The target is an SRPBCC family protein from Nitriliruptor sp., or possibly one domain of it, with the sequence: MPRPPDPAEDPMARISEPLTIDIPQELAFDQVADFTTTAVWDPGITAARRLDDGPLGVGSRFEVQLRQGPVSVPLVYEITTYDRPHRVVLETKGLPYQGVDDVTFEPVDGGTLVTWNAMFRLRGPGRLVDPALAVGFRRTATKAVAGLERFLRAQATS

The starting design is a 66-residue minibinder: PSILERGAQIAVLLIAAARRNVERARRVVERKGGTHPEAVRELRAREHELLVYKGILIFIRQLLND

The site combines a largely nonpolar helical stretch of the target, from P125 to T140, with strand residues including L66, Q68, V71, V73, Y97 and L122, and a loop bearing L95 and P96. The binder's first helix meets target P125 to V135, its second runs across the site, and its terminal D66 forms a salt bridge with target R139. All structures and outcomes here are computed, and none has been measured. Each trial mutates the reference, the best binder design so far.

## Trial 1: G7K and E49K

What is modeled here is G7K with E49K, and the pair appears to impair binding. In the binder's first helix, G7 only grazes target V129 and A132, whereas K7 forms a salt bridge with D130 and a hydrogen bond to the R127 backbone. In the second helix, K49 loses the glutamate's contact with target P96. The binder also sits differently, so the new polar bonds may come at the expense of the original fit.

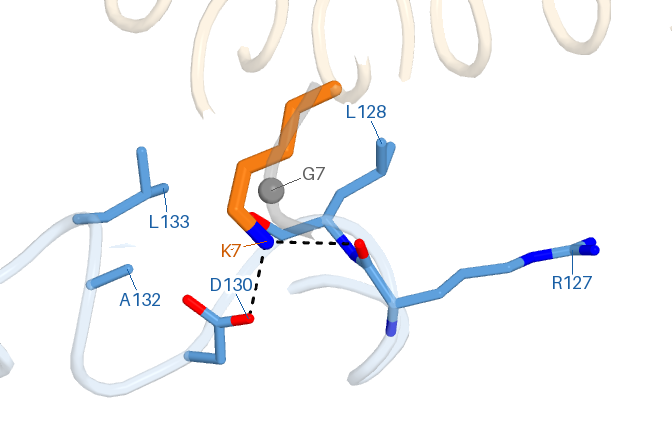
G7K near target R127, D130 and A132, with the old side chain gray, the new one orange and target residues blue. Dashes in these pictures mark polar contacts in a single prediction; the text counts only contacts that most of the models share.

## Trial 2: Y53Q and Q62A

Y53Q and Q62A, both in the second helix, are predicted to disfavor binding. Y53 lies against target L122 and G126, and Q62 brushes G69; neither replacement keeps a stable contact. Binder H48 also loses its hydrogen bond to the target's L95 backbone, and I56 leaves target L133. Glutamine probably covers this nonpolar patch less well than an aromatic ring.

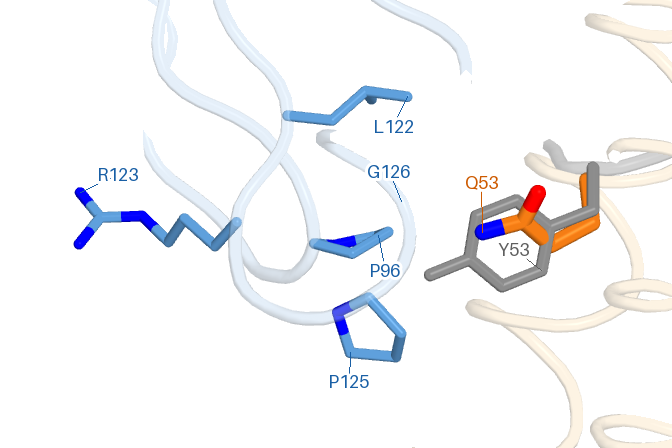
Y53Q with target P96, L122 and G126.

## Trial 3: I56P and I60R

The short version for I56P with I60R: much worse predicted binding. These second-helix isoleucines rest on target L133 and A132, respectively, and the variant cannot be placed reliably. Proline interrupts helical hydrogen bonding and arginine brings charge to a nonpolar surface, so either could be responsible.

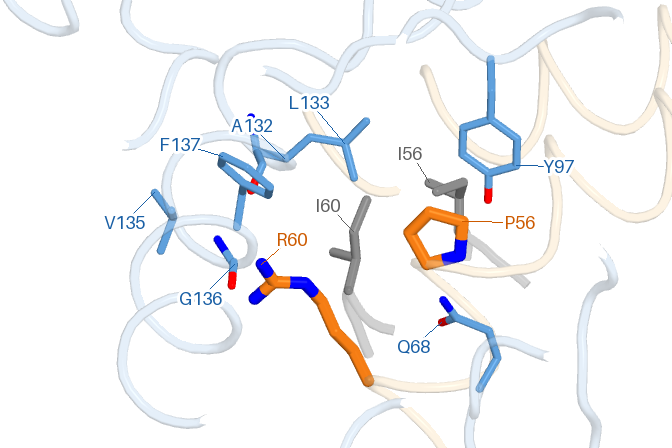
I56P and I60R, laid onto the earlier design's pose, with target A132, L133 and G136.

## Trial 4: L51N and F59A

Modeled together, L51N and F59A appear to weaken binding. Position 51 touches the target strand around V73 only lightly with either residue. F59, however, meets target Q68, L133 and G136, while alanine just reaches Q68. Binder Y53 gains target P96, but H48 loses its bond to the P74 backbone and I56 leaves L133. Removing the ring plausibly leaves a gap.

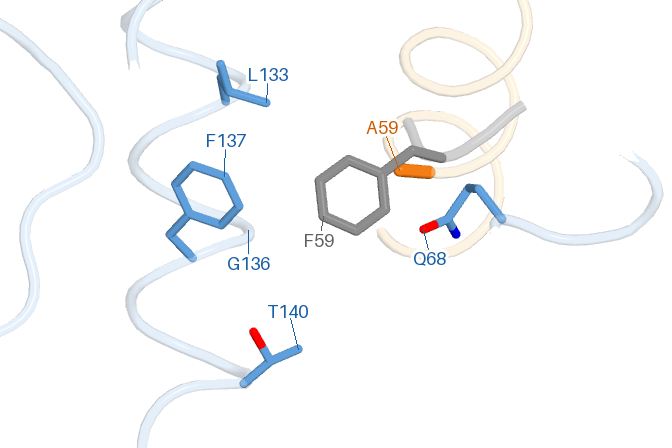
F59A with target Q68, L133 and G136.

## Trial 5: L14W and V52I

Introducing L14W and V52I disfavors binding in the prediction. In the first helix, W14 adds target G126 to the existing P125 contact. In the second, I52 keeps target P96 but loses Y97. Binder Y53 picks up P96, while H48 loses its bond to the target's L95 backbone. The larger side chains may crowd an already close fit.

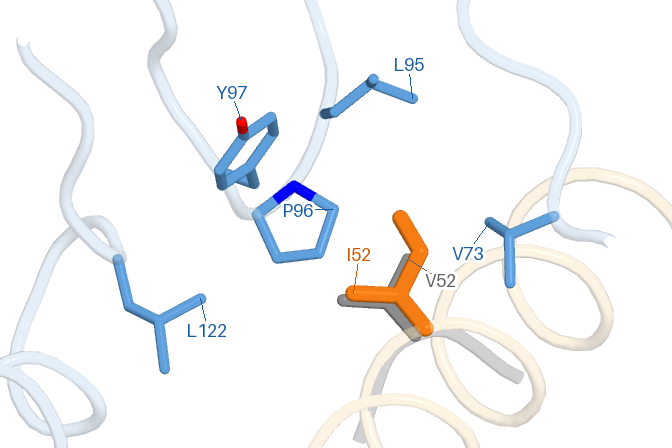
V52I with target L95, P96 and Y97.

## Trial 6: I58E and L63I

For I58E with L63I, the prediction is better binding. Late in the second helix, I58 only skims target Q68 to V71, whereas E58 settles against Q68, P70 and V71. I63 keeps target G136 and adds R139, and binder K54 gains target V71. Glutamate may suit this edge because its methylene groups can lie on the target while its charge stays in water. Neither mutation is isolated, and both are carried into the new reference.

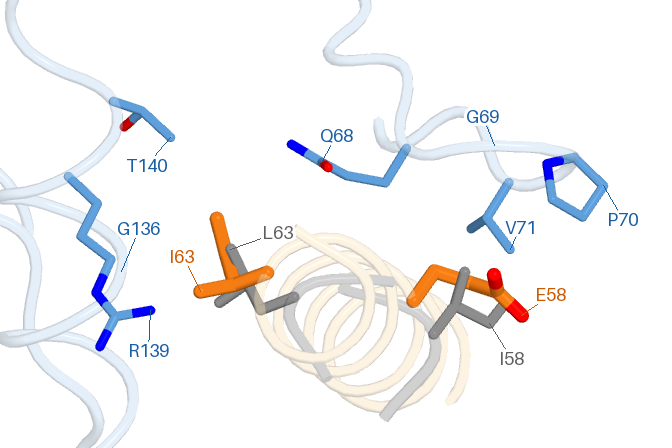
I58E and L63I with target Q68, P70, V71, G136 and R139.

## Trial 7: G7R and L14K

The next variant modeled, G7R with L14K, appears to impair binding severely. In the reference, G7 sits close to target V129 and A132, and L14 covers P125 and G126. With both mutated, no dependable arrangement emerges. Long, charged side chains seem poorly suited to this nonpolar face of the first helix.

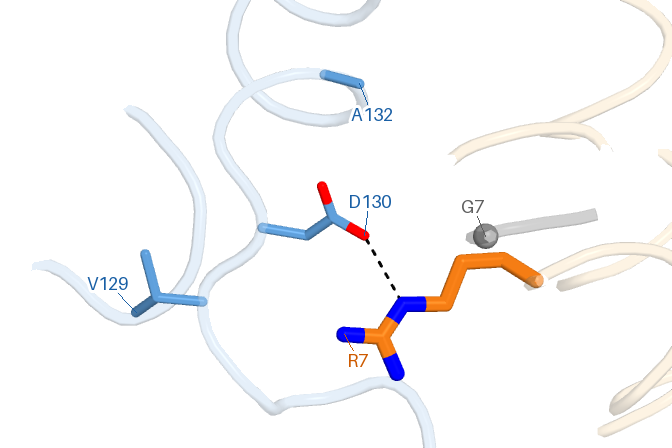
G7R with target V129, D130 and A132.

## Trial 8: I3L and R46W

I3L near the binder's N terminus and R46W in its second helix are expected to disfavor binding. L3 keeps target P131 but loses A132, and W46 fails to hold the arginine's contact with target L95. Binder H48, K54 and F59 also lose target Y97, V71 and T140, respectively. Such scattered losses suggest that the second helix sits less snugly.

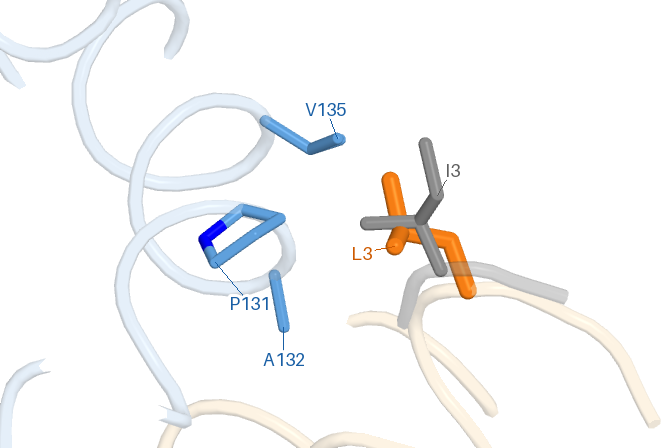
I3L with target P131, A132 and V135.

## Trial 9: G55L and F59L

In short, G55L with F59L is predicted to improve binding. Midway along the second helix, G55 hardly reaches the target strands, but L55 lies against L66, R67, Q68 and V73. One turn on, L59 keeps target Q68 and G136 while giving up the ring's contacts with L133, F137 and T140. Binder H48 gains target V73, Q62 hydrogen-bonds to Q68, and D66 regains its salt bridge with R139.

Leucine at 55 probably fills empty space and favors the helix more than glycine, and the smaller residue at 59 may make room for it. Both mutations join the reference.

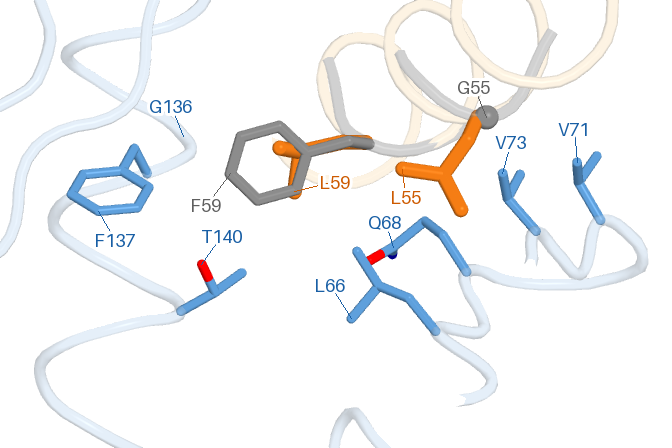
G55L and F59L with target L66, Q68, V73, G136 and F137.

## Trial 10: I3T and Y53R

When I3T and Y53R are modeled, binding appears to suffer. T3 preserves the contacts with target P131 and A132, but R53 only brushes P96, where tyrosine rests firmly, and G126. Binder A45 and E49 both lose target L95. As in trial 2, replacing the tyrosine accompanies a looser hold on this loop.

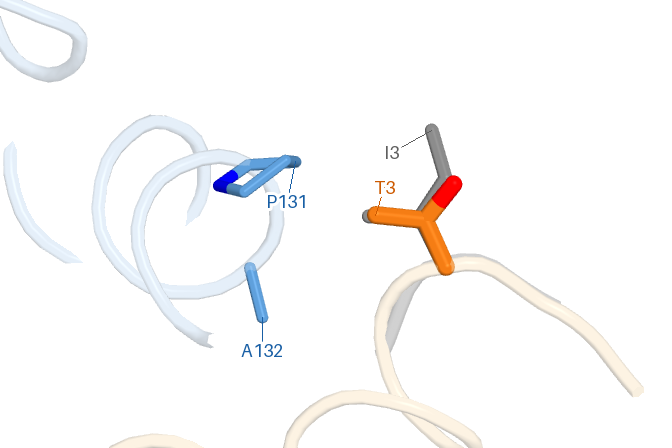
I3T with target P131 and A132.

## Trial 11: I3V and I56Y

The combination of I3V and I56Y is predicted to disfavor binding strongly. V3 keeps target P131 but loses A132. Y56 still meets target L122 and L133, yet binder A45 and R46 lose target L95, and L51 loses V73. The ring may be too bulky for this central position, displacing the helix while keeping its own partners.

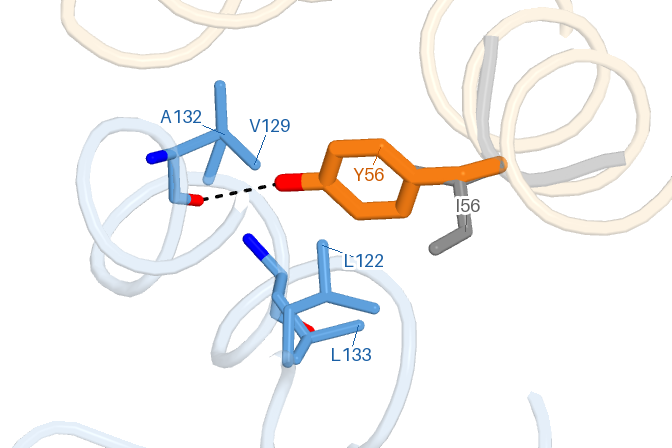
I56Y with target L122, V129 and L133.

## Trial 12: L14R and Y53H

The summary for L14R with Y53H: binding is predicted to be far weaker. L14 and Y53 cover target P125 and P96, respectively, and the variant finds no convincing placement. Proline rings offer nonpolar surface, which arginine and the smaller, more polar histidine probably match poorly.

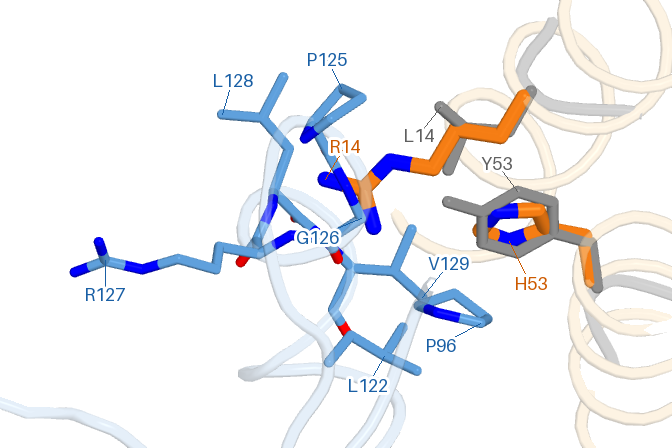
L14R and Y53H, laid onto the earlier design's pose, with target P96, L122 and P125.

## Trial 13: I3V and Q62E

Here the model contains I3V and Q62E, which appear to leave binding essentially unaffected. V3 retains both target P131 and A132, and E62, like glutamine, hydrogen-bonds to target Q68. The reference is kept. Since I3V is tolerated here, I56Y is the likelier cause of the decline in trial 11.

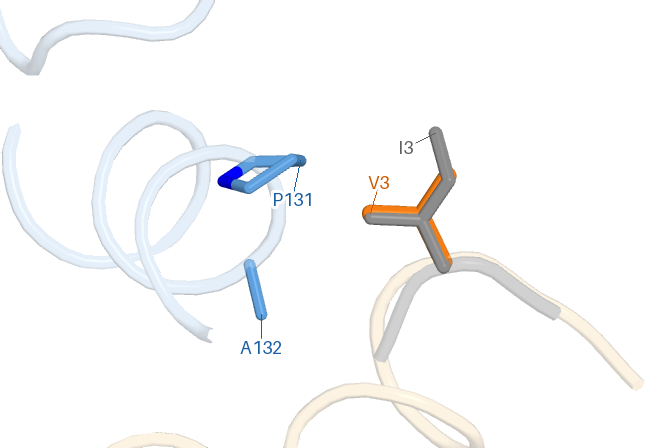
I3V with target P131 and A132.

## Trial 14: L4K and L55N

Placing L4K and L55N in the binding region heavily disfavors predicted binding. K4 retains only a faint touch on target A132 and V135, and N55 keeps Q68 and V73 but loses L66 and R67. Binder I63 and D66 gain contacts with target V135 and R139, but A45 and R46 lose L95, and the Q62 bond to target Q68 disappears. Both leucines probably supply nonpolar coverage that polar residues cannot replace.

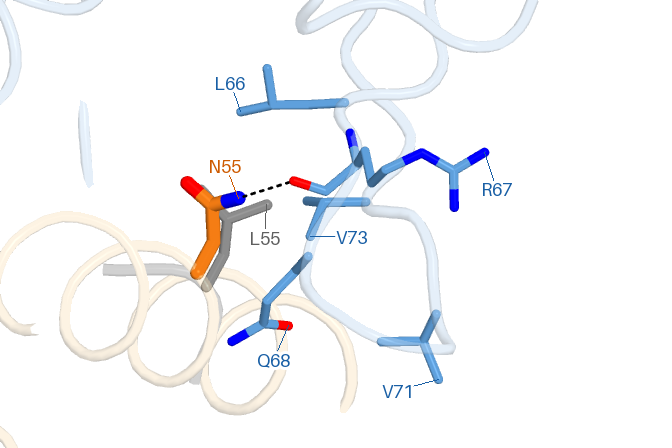
L55N with target L66, R67, Q68 and V73.

## Trial 15: A45I and I63V

The short version for A45I with I63V: little or no predicted change. Toward opposite ends of the second helix, I45 still touches target L95 and V63 still touches R139. These peripheral positions seem to tolerate modest changes in size, and the reference stands.

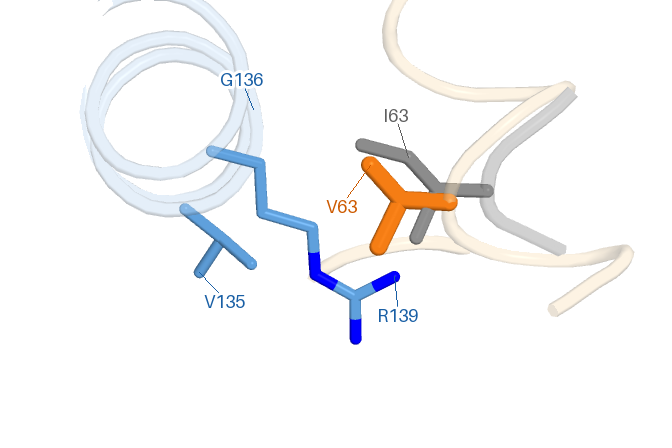
I63V with target V135, G136 and R139.

## Trial 16: A11V and V52T

As modeled, A11V with V52T appears to leave binding about the same. V11 firms up a marginal first-helix contact with target V129. T52, shaped much like valine, keeps target P96 and Y97. Binder H48 trades its hydrogen bond to the target's P74 backbone for one to Y97, and both H48 and L51 lose V73. Gains and losses may cancel, and neither mutation is kept.

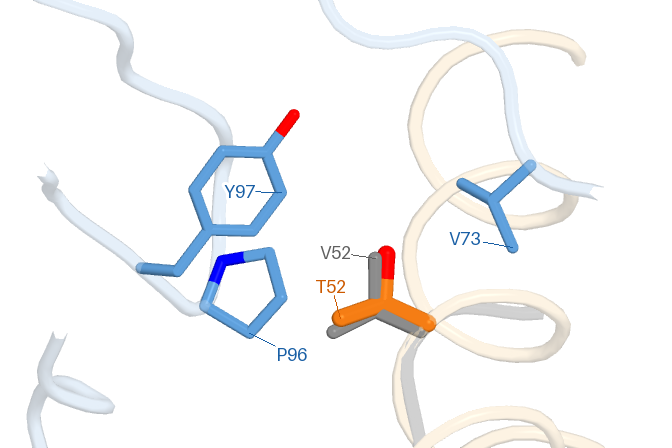
V52T with target V73, P96 and Y97.

## Trial 17: L14M and I63L

L14M and I63L have a neutral predicted influence on binding. M14, flexible and still nonpolar, covers target P125 and adds G126, which binder Y53 also gains. L63 meets target V135 and G136 as well as R139. The added contacts do not displace the reference. That leucine can return at 63 hints that I58E mattered more in trial 6.

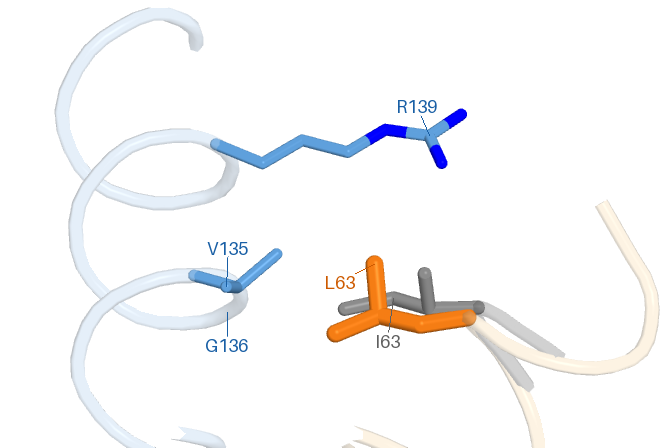
I63L with target V135, G136 and R139.

## Trial 18: I10F and K54A

For I10F with K54A, essentially no change in binding is expected. In the first helix, F10 keeps target L128 but loses V129. In the second, A54 still touches target V71, suggesting that this contact needs neither the length nor the charge of lysine. The reference is retained.

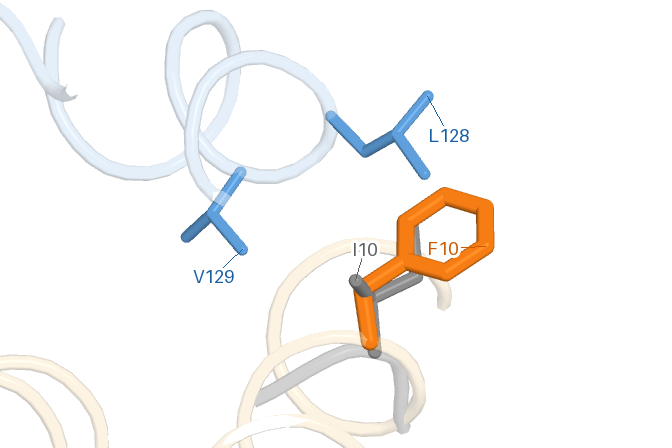
I10F with target L128 and V129.

## What the target asks of a binder

The best design is that of trial 9, which carries G55L, I58E, F59L and L63I and is predicted to bind far better than the start, with a confidently modeled interface. Its sequence is: PSILERGAQIAVLLIAAARRNVERARRVVERKGGTHPEAVRELRAREHELLVYKLILELIRQILND

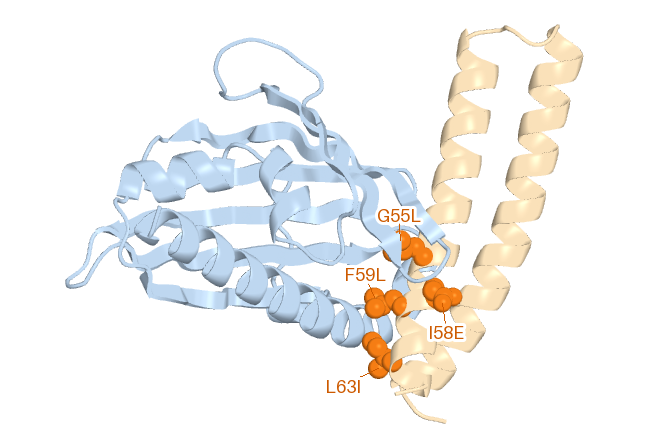
The final complex, with the target pale blue, the binder pale orange and side chains that differ from the start as orange spheres.

Because mutations come in pairs, preferences at single positions remain inferences. The predictions favor an aliphatic center on the binder's second helix: L55 against target L66, Q68 and V73, I56 against L122 and L133, L59 against Q68 and G136, and I60 against A132. Beside target P96, they favor tyrosine at 53 and a compact valine or threonine at 52. On the first helix, they favor nonpolar residues at 4, 10 and 14, facing target V135, L128 and P125.

Polar residues fit best at the margins, where binder H48 bonds to the target's P74 backbone, E58 lies along Q68, P70 and V71, glutamine or glutamate at 62 bonds to Q68, and D66 pairs with R139. Binder positions 45, 54 and 63 appear tolerant of substitution.

The predictions argue against positive charge at binder positions 4, 7, 14, 53 and 60, proline or tyrosine at 56, asparagine at 55 and alanine at 59. Overall, they favor filling the space beside the target's strands with moderately sized nonpolar side chains while preserving the hold on its L95 and P96 loop.